Designing a minibinder for a Butyrivibrio leucine-rich repeat protein

The binder covers a surface of short strands and neighbouring loops near the N-terminus of its target, a leucine-rich repeat-containing protein from an unclassified Butyrivibrio. That surface offers aliphatic and aromatic side chains alongside exposed backbone.

Target sequence: MVEINESVKIGGYNYPVTTIGKAAFKGYSNLKEIYIATDLKKVDENAFTGLNKKNKVTIFIRTKNKKFYNRVRKVLKKAVPKNVVIKMYKY

Starting binder, 81 residues: SNPLMYIVQLLSALAEIPDPPPKIVKAALKELKKVLKKMSGKSKKKRKDIADALKDNFRSISSGLSKKIVNQVISVIDDFG

Folding the sequences together gives this model.
């Protein structure tokens, strides 16, 4: 499984992660679970290039907030292939 | 725990900083080099595949960064692959 965190620390400071670019998950042959804890603003239409289409992949949006969930889900739906299911994960 | 996903997130975060301070760019490049070095023992083919994927990813998100910063990131990835 992999996780997209809310932020990354650079030079001692936290910077938000709000974009998933092209081929972000390429090289993960057995990826089945992706956790997203960030307020995603943009997902490249080719972000999921290289996923094994024979795997059922679940994206868990880590939030207690329904508006946050719906916002992030809407961004993801534009790019996810048919083998990807999106669910809410409250912790 | 996965060095590839960490690098992807590092580059995404860098690319989203408007006019990043030079010390932040330097820190990001240092961290990129450090994590790529952990994978330097992989075969030439695997390193090339990783480098190509990271460049594809970074080029798709880097339009807001200066050409100098983009070239610095690409150079570090190319040195690994």
């Amino acid at each position: 499984m992999v996780e997209i965190n809310e932020s990354v620390k650079i030079g001692g400071y936290n910077y938000p992660v709000t974009t998933i670019g092209k081929a972000a998950f390429k090289g993960y042959s057995n990826l089945k679970e992706i956790y997203i804890a960030t307020d995603l603003k943009k997902v490249d239409e080719n972000a999921f290039t290289g996923l094994n289409k024979k795997n059922k992949v679940t994206i868990f949006i880590r939030t207690k907030n329904k508006k946050f969930y719906n916002r992030v889900r809407k961004v993801l739906k534009k790019a996810v292939p048919k083998n990807v299911v999106i669910k809410m994960y409250k912790y | 725990s996965n060095p590839l996903m960490y690098i992807v997130q590092l580059l995404s975060a860098l690319a989203e900083i408007p006019d990043p301070p030079p010390k932040i760019v330097k820190a990001a490049l240092k961290e990129l080099k450090k994590v790529l070095k952990k994978m330097s023992g992989k075969s030439k083919k695997k390193r090339k595949d990783i480098a190509d994927a990271l460049k594809d990813n970074f080029r798709s998100i880097s339009s807001g960064l200066s050409k100098k910063i983009v070239n610095q990131v690409i150079s570090v990835i190319d040195d690994f692959g």

The binder's first helix lies across this site, with further contacts from helices 2 and 3. All structures and outcomes here are computed, and none is confirmed by experiment. Each variant is built on the best design so far, initially the starting binder, and compared with it. Changes always refer to binder residues.

1. What do Q9K and I61F do to target engagement? Prediction: probably much weaker engagement. In helix 1, binder Q9 hydrogen-bonds to the backbone of target E3 and N5 while resting against target I4 and V17. Lysine keeps all but the N5 bond, perhaps because it lacks an amide's paired donor and acceptor. In helix 3, F61 sits closer against target T19 and G21 than isoleucine does. Either change could be responsible.

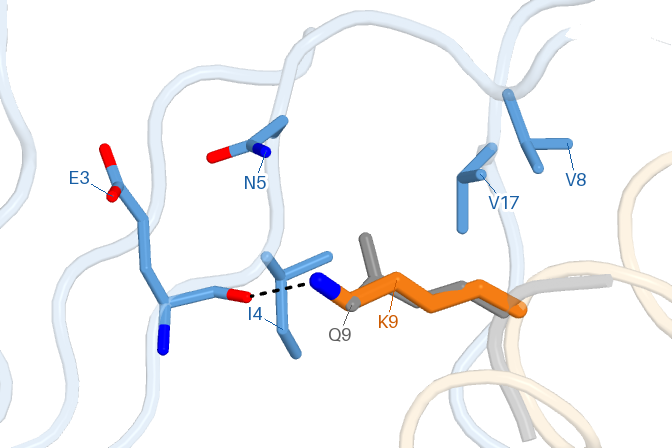
Close-up of Q9K with target E3, I4, N5, V8 and V17, showing the old side chain in gray, the new one in orange and target residues in blue. These views use one predicted model apiece and draw its polar contacts as dashes; a bond that most other predictions lack is treated as absent in the text.

2. Do A13I and E16I leave the target bound more firmly? Prediction: no, far less firmly. The variant has no reliably modelled placement, so only the old contacts offer clues. In helix 1, binder A13 lies just within reach of target V8, I10 and Y15 through V17, while binder E16 hydrogen-bonds to target T18 and T19. Isoleucine may crowd the first site and cannot supply polar contacts at the second.

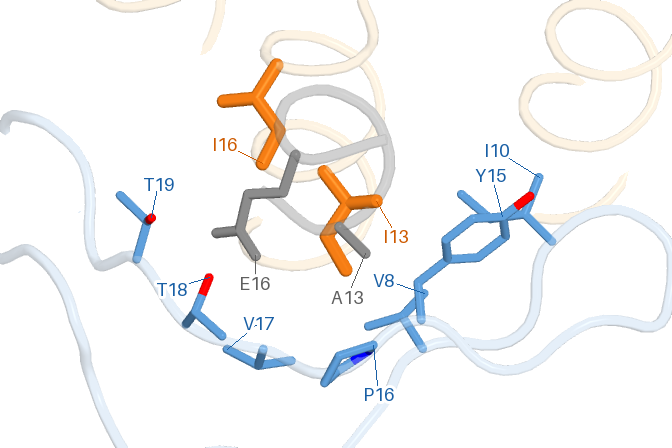
Close-up of A13I and E16I with target V8, I10, Y15, P16, V17, T18 and T19.

3. Does binding get worse or better with L4R and L10N, both in helix 1? Prediction: most likely neither. Binder L4 only grazes target Y28, whereas arginine lies against that ring and hydrogen-bonds to the target K26 backbone. Polar N10 gives up leucine's packing on target V8 and I10, and binder E16 loses several contacts. Gains and losses may cancel.

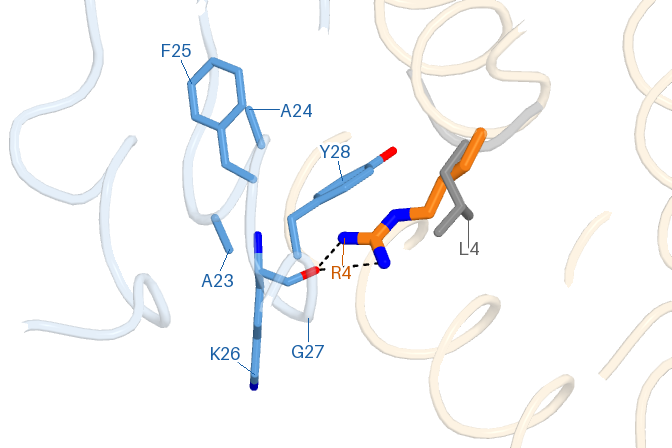
Close-up of L4R with target A23 through Y28.

4. What follows for engagement from A13M and N57S? Prediction: probably much weaker engagement. Again the binder cannot be placed with confidence. Serine replaces N57 in helix 3, which hydrogen-bonds to the target K22 backbone. Both variants that enlarge binder A13 lose a dependable pose, suggesting little room there, although each carries a second change.

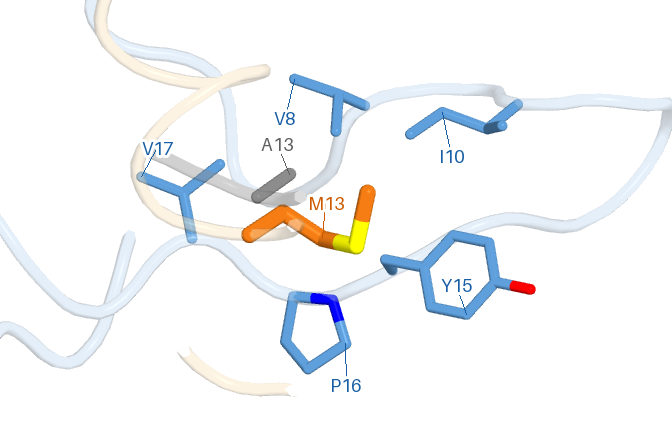
Close-up of A13M with target V8, I10, Y15, P16 and V17.

5. Is the target held more firmly with L4R and L14F? Prediction: yes, more firmly. Binder R4 again reaches the target K26 backbone and lies on target Y28, this time with binder L10 intact. F14, in helix 1, only brushes target I10, as leucine does. Binder A13 settles against target Y15 while binder I24 eases away from target I10 and Y15. Arginine's long stem and hydrogen-bonding tip offer a plausible explanation, though F14 may contribute. Both changes carry forward.

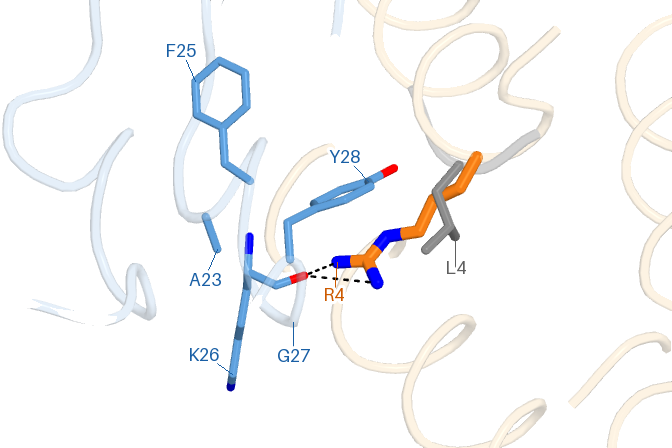
Close-up of L4R with target A23, F25, K26, G27 and Y28.

6. Is binding worse or better with L10W and D56A? Prediction: worse, most likely. Binder L10 touches both V8 and I10 on a target strand, but tryptophan keeps only I10, so the large ring may fit poorly. In helix 3, D56A removes a negative charge near target K22, though contact is slight either way. Binder E16 also loses its bond to target T19, and new packing elsewhere does not compensate.

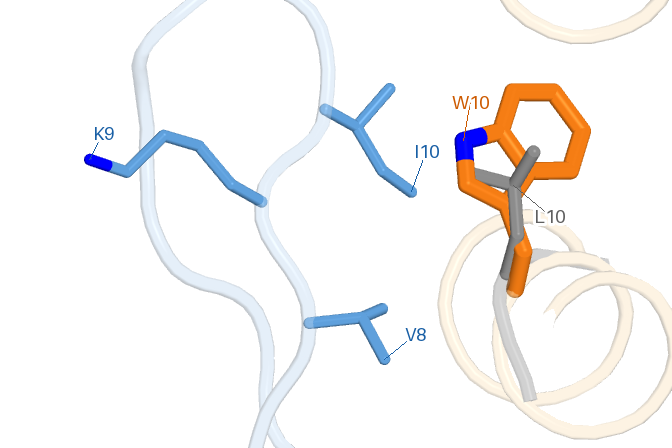
Close-up of L10W with target V8, K9 and I10.

7. How do A27G and A28T affect engagement? Prediction: probably weaker engagement. Both helix 2 positions skim target I10 before and after. Binder I24 regains its packing and binder D56 forms a salt bridge with target K22, so the contacts do not explain the decline. Glycine and threonine favor helices less than alanine does, which may unsettle the binder.

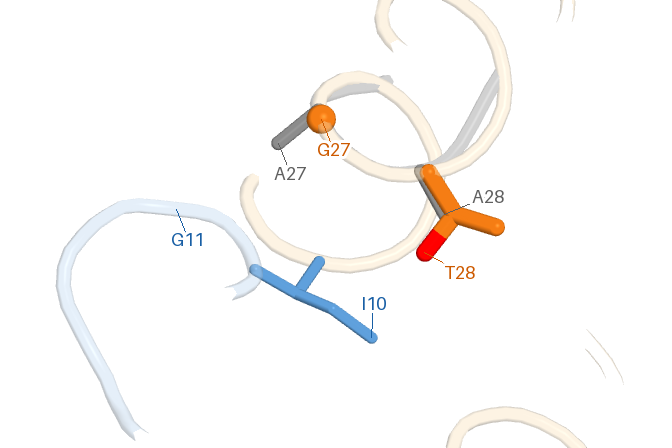
Close-up of A27G and A28T with target I10 and G11.

8. Do S1F and E16G give a firmer hold on the target? Prediction: no, about as firm. The binder's first residue makes no lasting contact in either form. Glycine removes the hydrogen bond from binder E16 to target T19, while binder S12 gains one to the same threonine. That may compensate, and the glutamate appears dispensable.

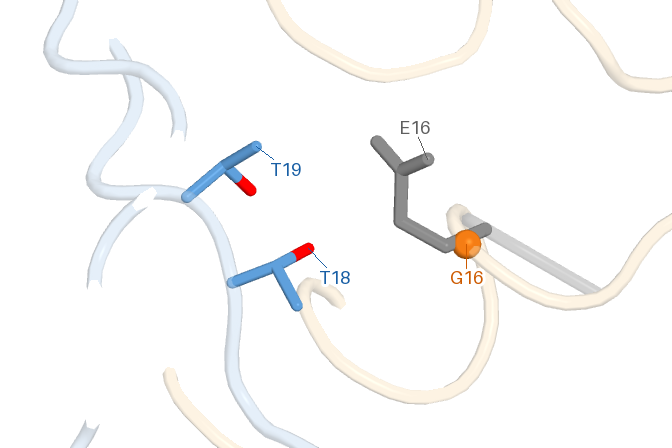
Close-up of E16G with target T18 and T19.

9. Which way does binding move with N2D and M5I? Prediction: better, most likely. In the binder's opening loop, D2 keeps asparagine's hydrogen bond and packing with target Y28. In helix 1, I5 still covers the nonpolar patch of target V2, F25 and Y28, but gives up contact with target I4 and a backbone hydrogen bond to Y28. Binder R4 gains a bond to the target A23 backbone, and binder V8 meets target A24. Aspartate may accept the tyrosine's hydrogen bond more strongly, but the two effects cannot be separated. Both changes join the best design so far.

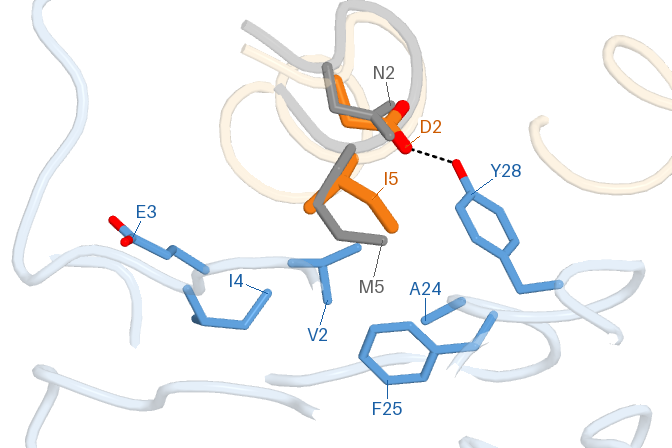
Close-up of M5I and N2D with target V2, E3, I4, A24, F25 and Y28.

10. What is the consequence of V8I and I17V for engagement? Prediction: probably no change. Binder position 8 still rests on target A24, and position 17, in the loop after helix 1, still rests on target Y15. These conservative swaps preserve the nonpolar contacts, and the loss of binder E16's bond to target T19 has no evident cost.

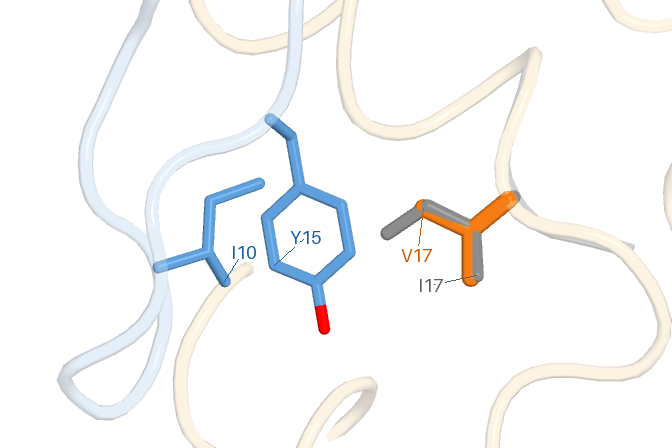
Close-up of I17V with target I10 and Y15.

11. With Y6H and E16R, is the target bound more firmly? Prediction: no, about as firmly. In helix 1, the smaller H6 ring withdraws from target V8, and R16 lies against target T19 instead of hydrogen-bonding to it. Binder Q9 loses its bond to the target E3 backbone, and binder L10 its packing on target V8. The interface seems to absorb these losses, along with a charge reversal at position 16.

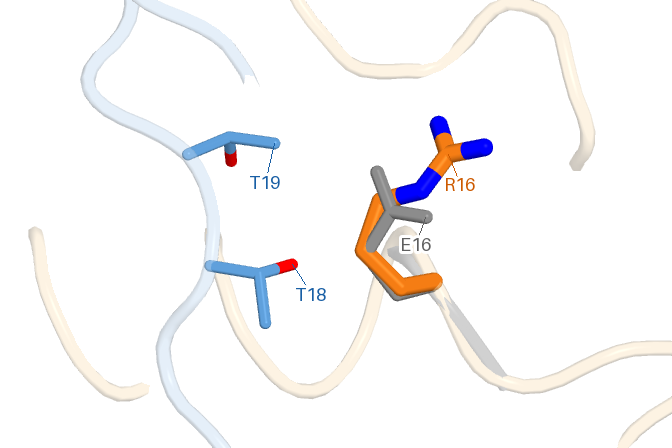
Close-up of E16R with target T18 and T19.

12. Does binding suffer or improve with L10T and E16Q? Prediction: most likely neither. Threonine keeps contact with target I10 but lets go of target V8, and Q16 trades a hydrogen bond to target T19 for packing. Binder N57 gains a main-chain hydrogen bond with target K22. Since tryptophan also loses target V8, that loss alone seems unlikely to explain the decline in variant 6.

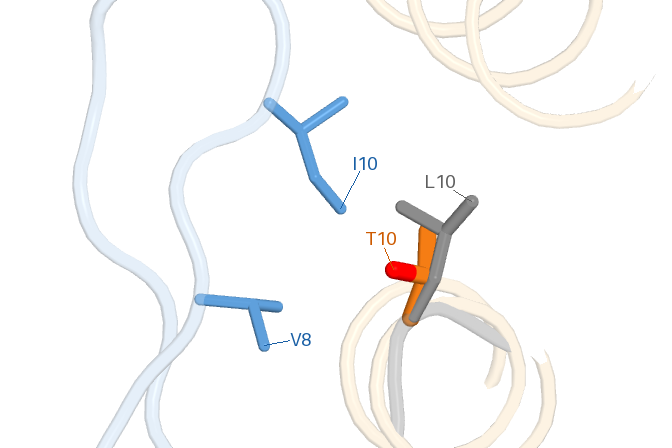
Close-up of L10T with target V8 and I10.

13. What happens to engagement with I5M and E16G? Prediction: probably no change. Restored binder M5 adds target I4 to the patch that isoleucine covers. Glycine again leaves target T19, and binder S12 again takes up a hydrogen bond to it. Either aliphatic side chain seems to suit position 5, hinting that N2D matters in variant 9, though no variant tests it alone.

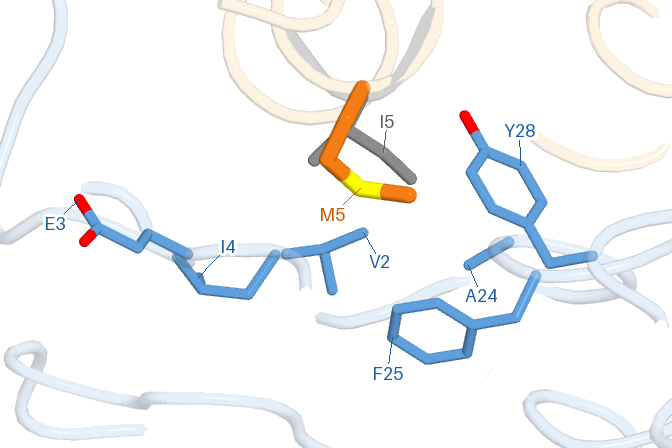
Close-up of I5M with target V2, E3, I4, A24, F25 and Y28.

14. Do Q9H and S60G tighten the hold on the target? Prediction: no, they loosen it greatly. Histidine still lies on target I4 and V17 but makes neither of glutamine's backbone hydrogen bonds. In helix 3, glycine gives up serine's bond to the target K22 backbone and most of its contact. Binder S12 also loses the target T19 backbone. Losing polar anchors at several places plausibly explains the large drop.

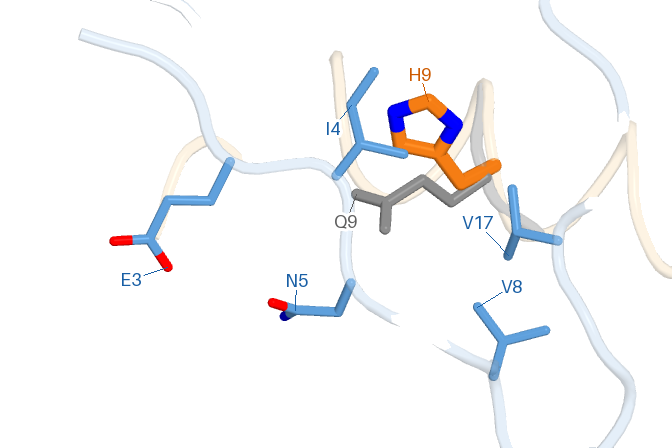
Close-up of Q9H with target E3, I4, N5, V8 and V17.

15. Is binding worse or better after Q9T and N57D? Prediction: worse, most likely. Threonine keeps the packing on target I4 and V17 but seems too short to reach the backbone of target E3 and N5. Binder D57 remains engaged, bonding to the backbone of target G21 and K22. The clearer loss is therefore at position 9, where all three replacements forfeit the N5 bond, although each has a companion change.

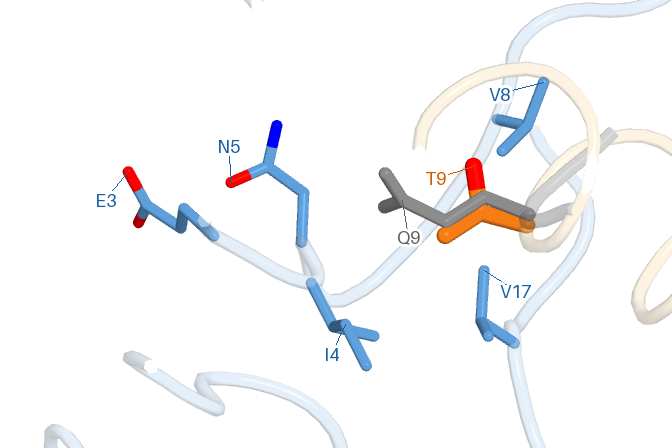
Close-up of Q9T with target E3, I4, N5, V8 and V17.

16. How does engagement respond to R4E and N57L? Prediction: probably weaker engagement. Binder R4 hydrogen-bonds to the backbone of target A23, A24 and K26. Glutamate cannot donate to backbone carbonyls, loses these bonds and scarcely reaches target Y28. Binder L57 rests on target G21 and A24 and bonds to K22 through its main chain. The missing arginine network is a likely cause, though leucine may share the cost.

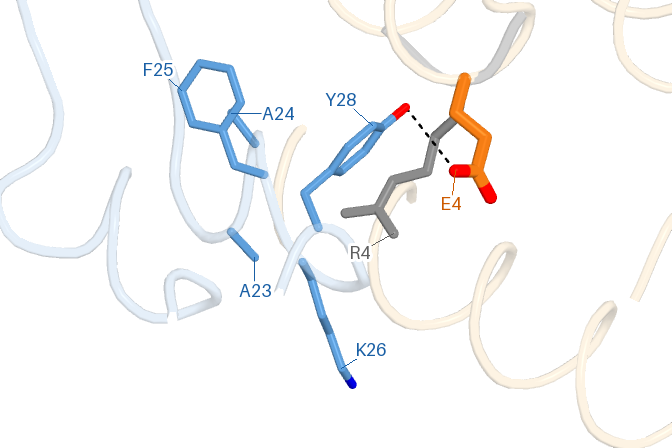
Close-up of R4E with target A23, A24, F25, K26 and Y28.

17. Is the target bound more firmly with I5F and L10F? Prediction: no, far less firmly. Binder F5 keeps the old contacts and adds target I4 and a backbone hydrogen bond to target Y28, while binder F10 still covers target V8 and I10. Binder Y6 slips off target V8, but the contacts hardly account for so large a fall. Rigid rings may strain the fit of helix 1, consistent with the tryptophan variant.

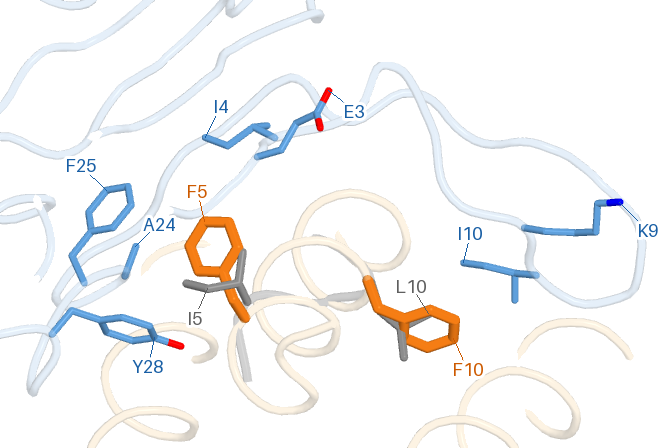
Close-up of I5F and L10F with target E3, I4, K9, I10, A24, F25 and Y28.

18. Do R4M and I24D make binding worse or better? Prediction: worse, most likely. Methionine preserves packing on target Y28 but loses arginine's backbone bonds, suggesting that packing alone is not enough. In helix 2, D24 replaces a few faint contacts with a hydrogen bond to target Y15. Its charge near nonpolar target I10 could also be unfavorable.

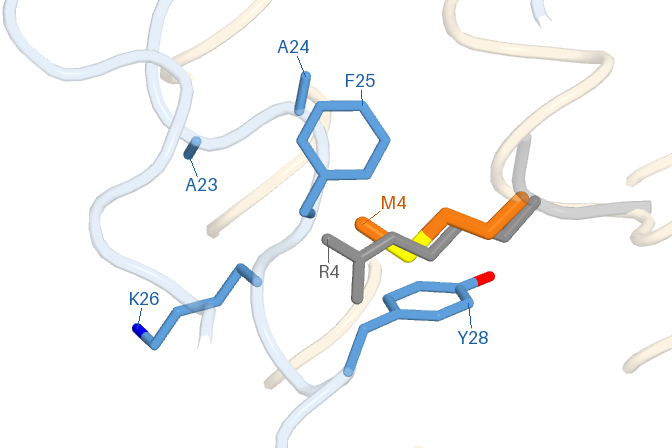
Close-up of R4M with target A23, A24, F25, K26 and Y28.

19. What do E16M and I24Q mean for engagement? Prediction: probably no change. Binder M16 only brushes target T18 and T19. Binder Q24 hydrogen-bonds to target Y15 and the target I10 backbone, with no net benefit. A neutral polar residue appears acceptable here, which fits arginine's loss being a cost in variant 18.

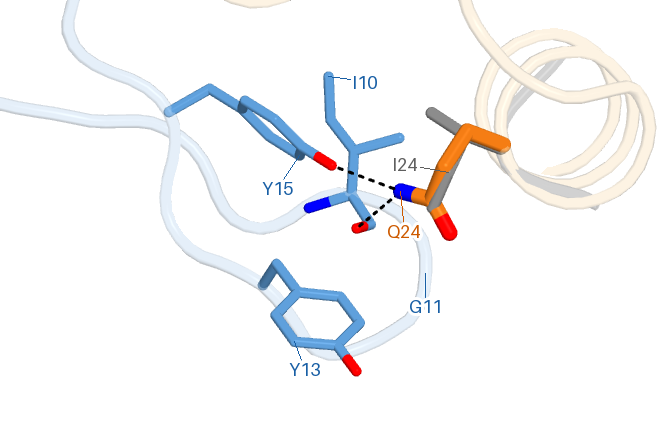
Close-up of I24Q with target I10, G11, Y13 and Y15.

The best design overall is variant 9, which carries N2D, L4R, M5I and L14F. Its interface is modelled with confidence, and it is predicted to bind far better than the starting binder.

Final binder: SDPRIYIVQLLSAFAEIPDPPPKIVKAALKELKKVLKKMSGKSKKKRKDIADALKDNFRSISSGLSKKIVNQVISVIDDFG

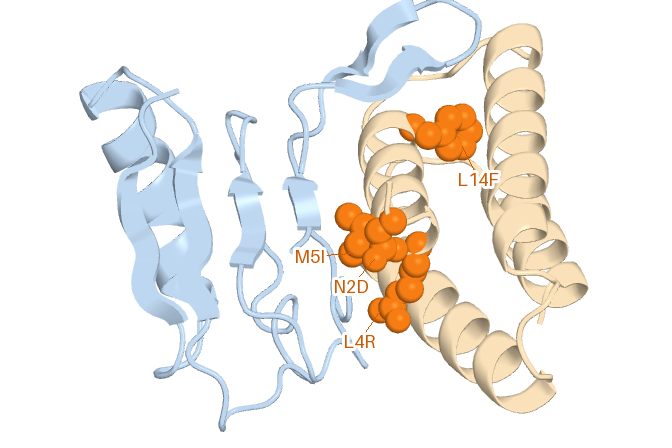
The final complex, with the target in pale blue, the binder in pale orange and side chains that differ from the start as orange spheres.

What does this target want from a binder? Because the changes come in pairs, preferences at single positions remain inferences. The predictions favor an interface carried by helix 1 that combines hydrogen bonds to exposed target backbone with modest nonpolar packing. They favor binder arginine at 4, reaching the target loop from A23 to K26, and glutamine at 9, bridging target E3 and N5. Around target Y28, they favor aspartate at binder position 2 and isoleucine or methionine at 5. Leucine suits position 10, with threonine tolerated, and alanine suits 13.

Binder S12, N57 and S60 add bonds to the backbone of target T19 and K22 and are worth retaining. Positions 8 and 17 accept valine or isoleucine, while 16 accepts charged, polar and nonpolar residues. The predictions argue against enlarging position 13, placing large aromatic rings at 5 and 10, replacing R4 or Q9, and exchanging the helix 2 alanines at 27 and 28 for poorer helix formers.